# A helical minibinder against CheW from Solimonas

CheW is a bacterial chemotaxis protein that couples chemoreceptors to the kinase CheA. The target here was CheW from Solimonas, possibly represented by only one domain.

Target sequence: MSALARKTDGEFARWVCFGLGSQEYGLPILQVHEVLRPLPIEPVPGAPDIVPGVVNLRGQVVTVIDLRRYLVLPVTPIGTETRIVVVEHDGETFGLLVDRIGEVSKIALNAIKPVPTLHRQGNRYGFAGVVGRGAVLLTLLDVDALFAAMPR

Starting binder, a 64-residue miniprotein: MTLEEKIAFTKMLIDIHWAAIQHQKKKQARAGGEEREEIQKFIDALKRSYIRNLKKLDKLKKLQ

Predicted structure:
């Protein structure tokens, strides 16, 4: 690690922001491989409700996770703003289905606060923290922590 | 993730990818020409993922 990289990590990081219903979330930009408009999702009969199916991305298998269902949030119909956020976990590629993609936000590390006790989802998903952005609370995720809570 | 959680997660992926293979085979039986070939390529990719996760599961079970 260069001295410059350590300094940047110690002051702020960039987050890809996205929406699920009325809620706002973020993932570290370094954990996002790409963001896609929905490709045809091949259904998988008998898969859990949180897995609508799989996608063939340039010959690669991408298992789609409906993040609204996984986080127990209201499910809205797929629309023109729907996106798939491609991430990797444990050598496998996943597509996180989100309601809309937002901007990349630069967030100071010291601005990140612990998940509030009254947060509707608590900290069962290993959230990295929260940040206030005007009237909106941005909930910060970590891909590996998110999947660590999943195996249901 | 605990070891038990990793095992459960890997089992879930194995089941999902196996079911996806069966679904694609049914779709392939009704397809022809280029579509049939494209489905076969996807089946092959799914099989690779399925086998990789079977091997991962075996390794995880040895740690129990």
């Amino acid at each position: 690690m260069s001295a410059l990289a350590r300094k940047t990590d110690g002051e702020f990081a960039r987050w890809v922001c996205f929406g699920l219903g009325s809620q706002e979330y973020g993932l570290p930009i370094l954990q996002v491989h790409e963001v896609l408009r929905p490709l045809p999702i091949e259904p998988v009969p008998g898969a859990p409700d949180i897995v609508p199916g799989v996608v063939n991305l340039r010959g690669q298998v991408v298992t789609v996770i409906d993040l609204r269902r996984y986080l127990v949030l209201p499910v809205t119909p797929i629309g023109t703003e729907t996106r798939i956020v491609v991430v990797e976990h444990d050598g496998e590629t996943f597509g996180l289905l989100v309601d809309r993609i937002g901007e990349v936000s630069k967030i100071a590390l010291n601005a990140i606060k612990p998940v509030p006790t009254l947060h509707r989802q608590g900290n069962r998903y290993g959230f990295a923290g929260v940040v206030g952005r005007g009237a909106v609370l941005l909930t910060l995720l970590d891909v590996d922590a998110l999947f660590a809570a999943m195996p249901r | 993730m605990t070891l038990e959680e990793k095992i459960a997660f890997t089992k879930m992926l194995i089941d999902i990818h196996w079911a996806a293979i069966q679904h694609q085979k049914k779709k392939q039986a009704r397809a022809g020409g280029e579509e049939r070939e494209e489905i076969q390529k996807f089946i092959d990719a799914l099989k690779r993922s399925y086998i990789r996760n079977l091997k991962k599961l075996d390794k995880l079970k040895k740690l129990q």

The site combined strand residues of the target, including Val54, Val61, Thr63, Glu92 and Phe94, with a loop running from Glu42 to Val51 and residues near the C-terminus. The binder met it with two helices. Nothing was tested in an assay, so all structures and effects on binding were model predictions. At each step, a script made one or two swaps in the baseline, the best design so far.

## The central contacts of both helices

The first step, p.Ala20Trp, replaced an alanine in the binder's first helix that only grazed target Val44 and Val54. The swap was predicted to be strongly affinity-reducing. The tryptophan packed against target Glu42, Val44, Gly53 and Val54, but binder His23 slipped from target Pro43 and Pro45 onto Val44, and binder Gln24 lost its hydrogen bond to target Glu42. The indole probably needed more room than was available and displaced the next turn of the helix.

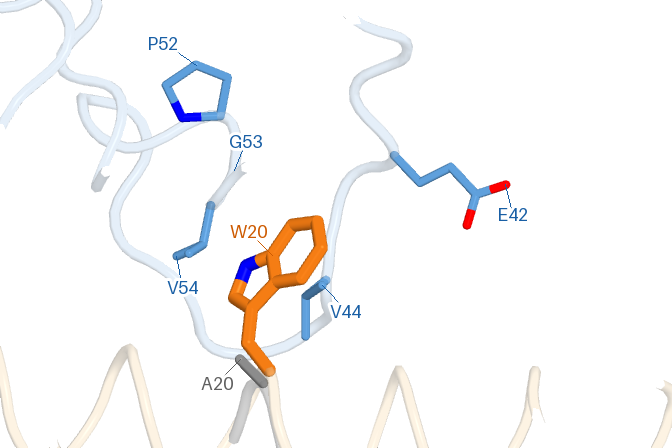
The p.Ala20Trp swap beside target Glu42, Val44, Gly53 and Val54, with the old side chain in gray, the new one in orange and target residues in blue. In every panel, a dashed line is a polar contact in that particular model; the discussion ignores those that don't recur across predictions.

The next step combined p.Glu5Asp and p.Leu46Tyr. Binder Glu5 had brushed target Ala148 and Pro151, while Leu46, in the second helix, rested on target Val61. This form was predicted to perform far worse against the target than the baseline. Asp5 grazed only Ala148, and Tyr46 reached both Val54 and Val61. Binder His23 left target Pro43 and took over from Gln24 at target Glu42. The larger ring may have shifted the helices, although the two swaps were not separated.

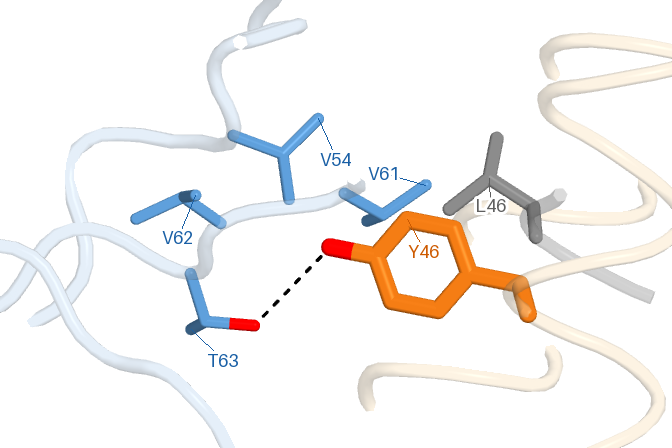
The p.Leu46Tyr swap with target Val54, Val61 and Thr63.

With p.Ile16Asn, the binder gave up an isoleucine that packed against target Val44, Pro48 and Val51. Recognition of the target was expected to deteriorate sharply. Asparagine made only glancing contact with those residues and Ala47. Binder His17 also lost its hydrogen bond to target Thr63, and Gln24 its packing on target Glu42. A small polar amide was presumably a poor substitute for branched hydrocarbon in this nonpolar patch.

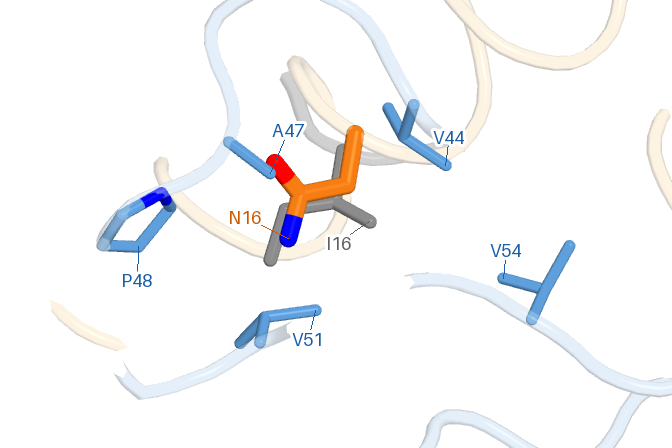
The p.Ile16Asn swap among target Val44, Ala47, Pro48 and Val51.

The swaps p.Ala20Met and p.Ser49Asp altered the alanine near target Val44 and Val54, and a serine that lightly touched target Glu92. The model classed the pair as strongly affinity-reducing. Met20 packed on target Glu42, Val44 and Val54, while Asp49 met Val61 and brought its negative charge close to Glu92. Binder Ile16, His17 and His23 lost contacts with target Pro48, Thr63 and Pro43, respectively. Crowding, charge repulsion or both could have been responsible.

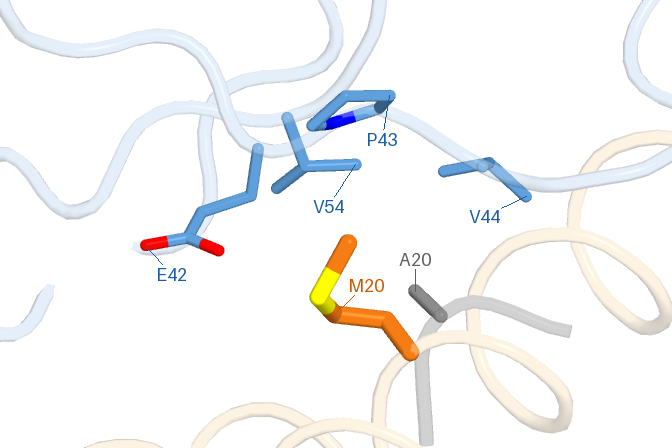
The p.Ala20Met swap with target Glu42, Pro43, Val44 and Val54.

A single swap, p.Leu46Phe, then changed the leucine lying on target Val61. Its computed performance fell far below that of the baseline. Phenylalanine added packing on target Val54, yet binder His23 left target Pro43 and Pro45, and the hydrogen bond from Gln24 to target Glu42 disappeared. As with tyrosine, a ring here seemed to gain local contact at the expense of the first helix's fit.

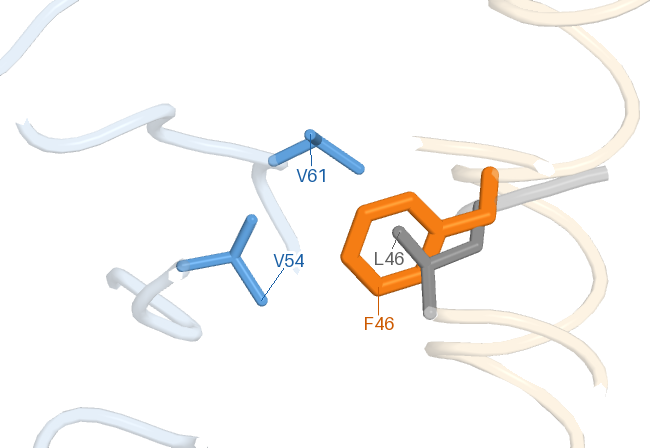
The p.Leu46Phe swap beside target Val54 and Val61.

The following step joined p.Ala8Glu with p.Phe42Ala. Binder Ala8 had only skimmed target Pro151, whereas Phe42 covered target Val54, Val55, Asn56 and Val61. Were both swaps made, recognition was predicted to decline steeply. The model could not place this binder reliably, so no new contacts could be described. Removal of the broad aromatic surface was the likelier cause, though the added charge may have contributed.

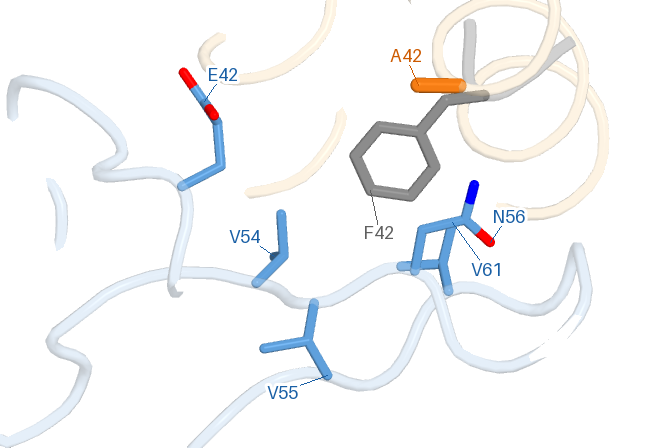
The p.Phe42Ala swap with target Val54, Val55, Asn56 and Val61.

In p.Ile16His with p.Arg52Lys, the binder exchanged the isoleucine on target Val44, Pro48 and Val51 and an arginine that formed a salt bridge with target Glu92. The combination was predicted to reduce affinity greatly. His16 packed on Val44, Val51 and Gly53 but missed Pro48, and binder His23 lost target Pro43. Lys52 preserved the salt bridge and hydrogen-bonded to the backbone of target Gly91. Suspicion therefore fell mainly on the polar imidazole, although neither swap was tested alone.

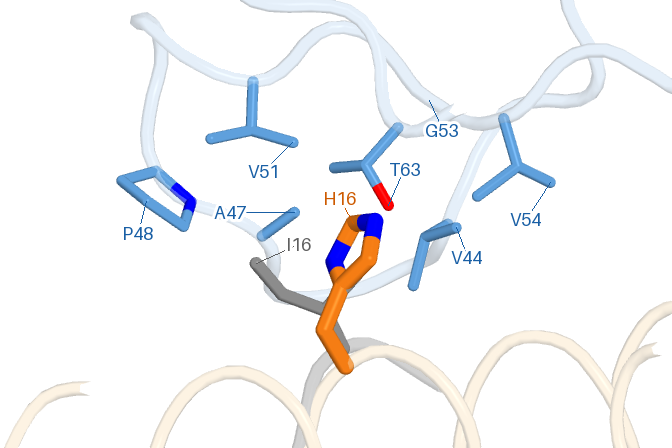
The p.Ile16His swap among target Val44, Pro48, Val51 and Gly53.

## The second helix and the polar margins

The swap p.Leu46Met returned to the binder leucine on target Val61. The methionine form was modelled as performing worse than the baseline, though by less than the aromatic forms. It still packed on Val61, but binder His23 lost target Pro43. Taken together, the variants suggested that leucine's compact, branched shape mattered as well as its hydrophobicity.

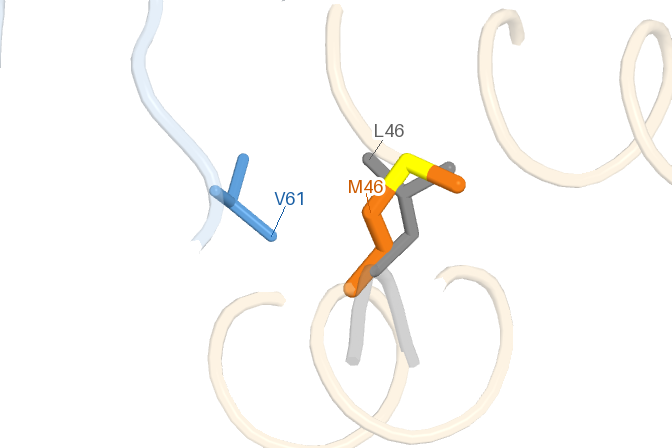
The p.Leu46Met swap against target Val61.

Next, p.Arg48Phe replaced a binder arginine that had only fleeting contact with target Gly59. Recognition was expected to deteriorate. The phenylalanine found no stable partner on the target, and the contacts did not explain the decline.

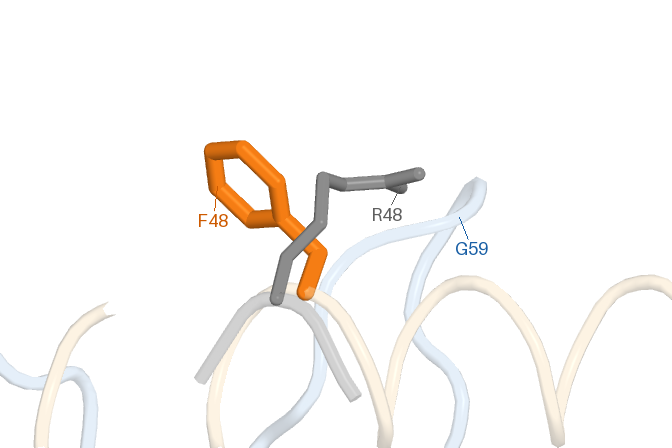
The p.Arg48Phe swap near target Gly59.

Another step paired p.Leu46Phe with p.Asn53Leu, changing the leucine on target Val61 and an asparagine hydrogen-bonded to target Glu92. The predicted effect was a large reduction in affinity. Phe46 again reached Val54 and Val61, while Leu53 merely grazed Glu92, which gained a salt bridge from binder Lys56. Binder His17, His23 and Gln24 each lost a contact. Because p.Leu46Phe had done comparable harm alone, little could be concluded about Leu53.

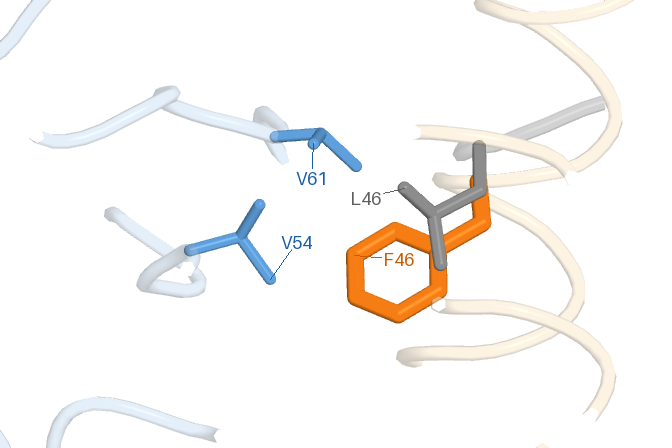
The p.Leu46Phe swap, made alongside p.Asn53Leu, with target Val54 and Val61.

The swaps p.Gln24Glu and p.Arg52Leu addressed both polar margins. Binder Gln24 had packed on and hydrogen-bonded to target Glu42, and Arg52 had paired with target Glu92. In the model, this form performed much worse than the baseline. Glu24 set one carboxylate beside another at Glu42, Leu52 only brushed target Gly91 and Glu92, and binder His23 lost target Pro43. Either the repulsion or the missing salt bridge could have weakened the predicted binding.

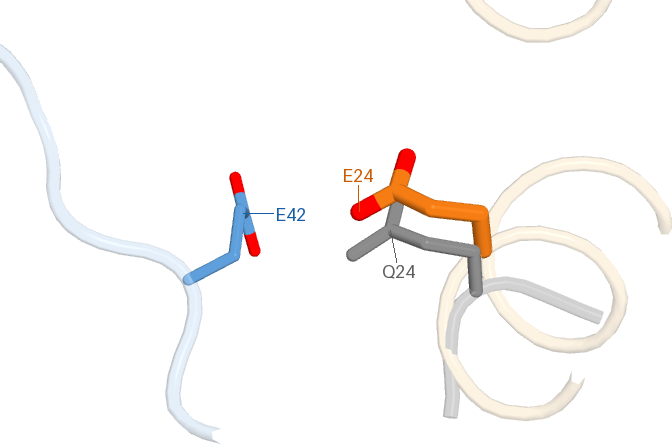
The p.Gln24Glu swap next to target Glu42.

With p.Asn53Phe, the binder asparagine that hydrogen-bonded to target Glu92 was changed on its own. Recognition was predicted to continue essentially unaltered, and the baseline was retained. The ring packed against Glu92, while binder Leu13, His17 and His23 lost contacts with target Glu92, Thr63 and Pro43, respectively. The new packing may have offset these losses. The result also cautioned against blaming earlier declines solely on the Thr63 or Pro43 contact.

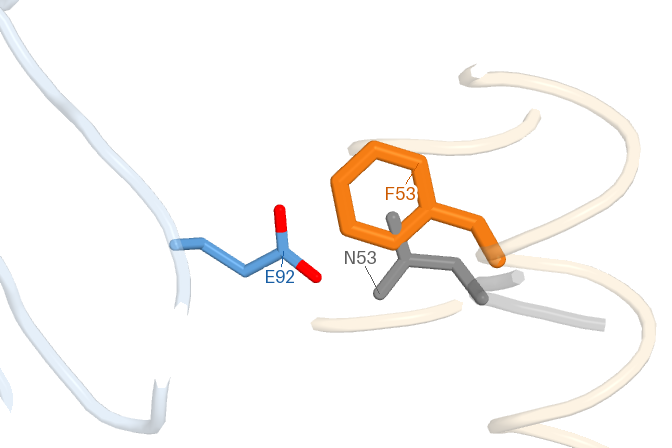
The p.Asn53Phe swap against target Glu92.

## The hydrophobic patch and the proline-rich loop

The pairing of p.Ala20Leu and p.Leu46Phe enlarged both the alanine near target Val44 and Val54 and the leucine on target Val61. It was computed to be strongly affinity-reducing. No dependable binding arrangement emerged. Phe46 alone had still permitted one, so additional bulk at position 20 may have compounded the crowding.

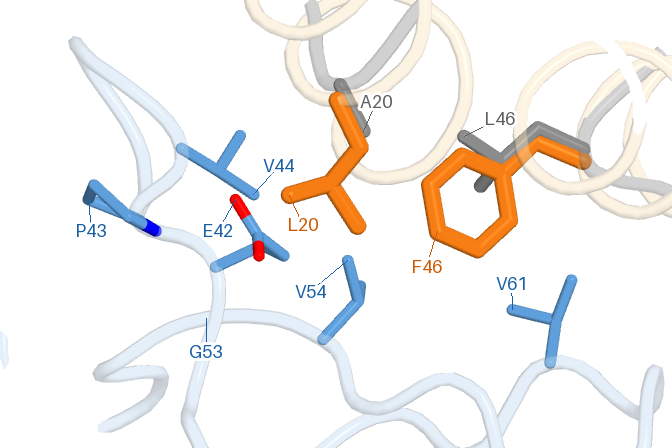
The p.Ala20Leu and p.Leu46Phe variant laid onto the earlier design's pose, with target Glu42, Val44, Val54 and Val61.

The swap p.Ala19Gly removed a binder methyl group that lightly touched target Val44 and Pro45. The glycine form was predicted to perform better than the baseline and became the new baseline. Gly19 remained in slight contact with the same residues, but neighboring Ala20 now packed on target Val54. Glycine usually destabilizes a helix, yet here the missing methyl may have let the helix settle closer to the target.

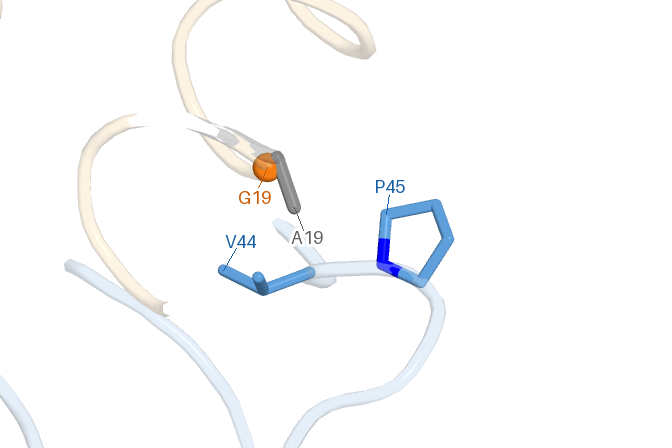
The p.Ala19Gly swap beside target Val44 and Pro45.

On this background, p.Ile16Glu replaced the binder isoleucine that lay against target Val44, Pro48 and Val51. Recognition was expected to worsen greatly. Glutamate packed on Ala47 and Val51 but no longer on Val44 or Pro48. Burying a carboxylate among nonpolar groups is costly, and the result agreed with the asparagine and histidine variants in suggesting a need for hydrocarbon here.

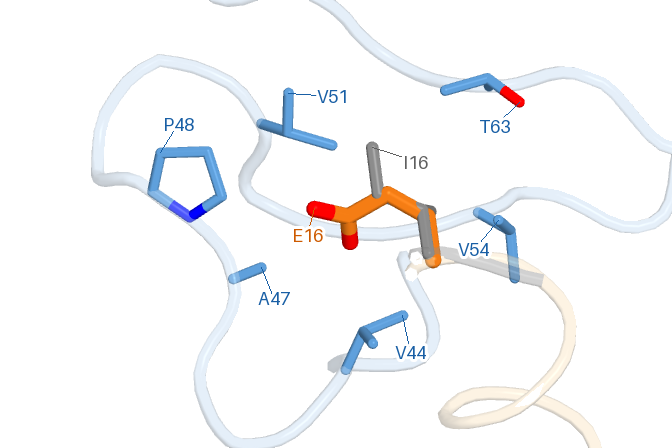
The p.Ile16Glu swap among target Val44, Ala47, Pro48 and Val51.

The swaps p.Met12Ala and p.Phe42Ile were then made together. Binder Met12 had packed on target Pro48 and Arg152, and Phe42 on target Val54, Val55, Asn56 and Val61. The prediction marked the pair as strongly affinity-reducing. The binder's position became too uncertain for contacts to be assigned. Both swaps removed nonpolar surface, and either could have undermined the interface.

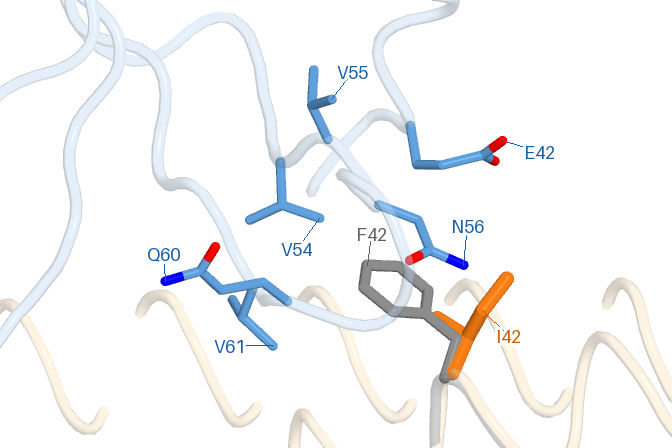
The p.Phe42Ile swap in the variant laid onto the earlier design's pose, with target Val54, Val55, Asn56 and Val61.

A further step combined p.Glu5Phe, at a binder residue that grazed target Ala148, with p.Ala20Arg, at the alanine now resting on target Val54. This form was predicted to fare far worse than the baseline. The model found no trustworthy placement for it. A long, charged side chain at position 20 plausibly did not fit, in keeping with the other enlargements there, but a contribution from Phe5 could not be excluded.

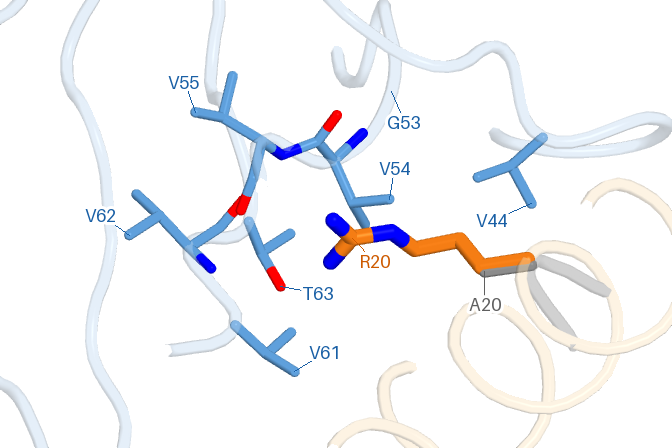
The p.Ala20Arg swap in the variant laid onto the earlier design's pose, with target Val44, Gly53, Val54 and Val61.

The swaps p.Met12Trp and p.His23Tyr changed the binder methionine on target Pro48 and Arg152 and the histidine on target Pro43 and Pro45. With both made, recognition was predicted to improve, and the pair was carried forward. Trp12 packed on Pro48, Val51 and Met150, while Tyr23 kept both proline contacts. Binder Phe42 gained packing on target Glu42, and Ile16 gave up target Pro48. Aromatic faces pack well against proline rings, and the indole may have filled the hydrophobic patch more fully, but the gain could not be assigned to either swap alone.

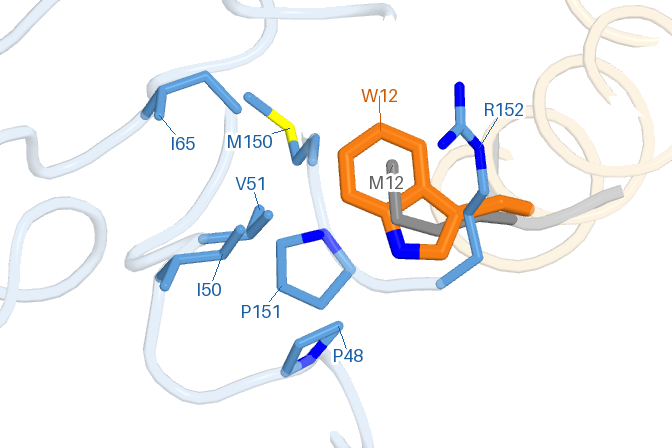
The p.Met12Trp swap among target Pro48, Val51, Met150 and Arg152.

## The resulting interface

The best design carried p.Met12Trp, p.Ala19Gly and p.His23Tyr. It was predicted to bind far better than the starting design, and its interface was modelled with confidence.

Final binder: MTLEEKIAFTKWLIDIHWGAIQYQKKKQARAGGEEREEIQKFIDALKRSYIRNLKKLDKLKKLQ

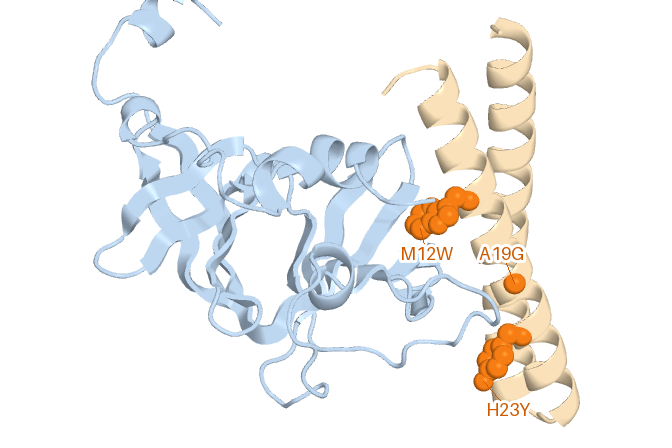
The whole final complex, with the target in pale blue, the binder in pale orange and the side chains that differ from the start as orange spheres.

The predictions favored a close-fitting hydrophobic center. This comprised binder Ile16 against target Val44 and Val51, Leu46 against target Val61, and the aromatic Phe42 across target Val54 to Asn56 and Val61, although Phe42 was only ever changed in pairs. Small residues suited binder positions 19 and 20, where the helix passed close to the target. Larger aromatics were favored, as a pair, at positions 12 and 23 against the target's prolines. Binder Phe9 and Leu13, on target Phe94 and its neighbors, and His17, at target Thr63, also contributed contacts but were never varied.

At the acidic margins, the favored design offered hydrogen-bond donors and positive charges: binder Gln24 and Lys27 for target Glu42, Ser49, Arg52 and Asn53 for target Glu92, and Lys56 for target Asp90. Position 53 also tolerated phenylalanine. The predictions argued against polar residues at binder position 16, bulk at 20, aromatics or methionine at 46, and phenylalanine at 48. Less directly, they disfavored a smaller side chain at 42 and acids facing the target's glutamates.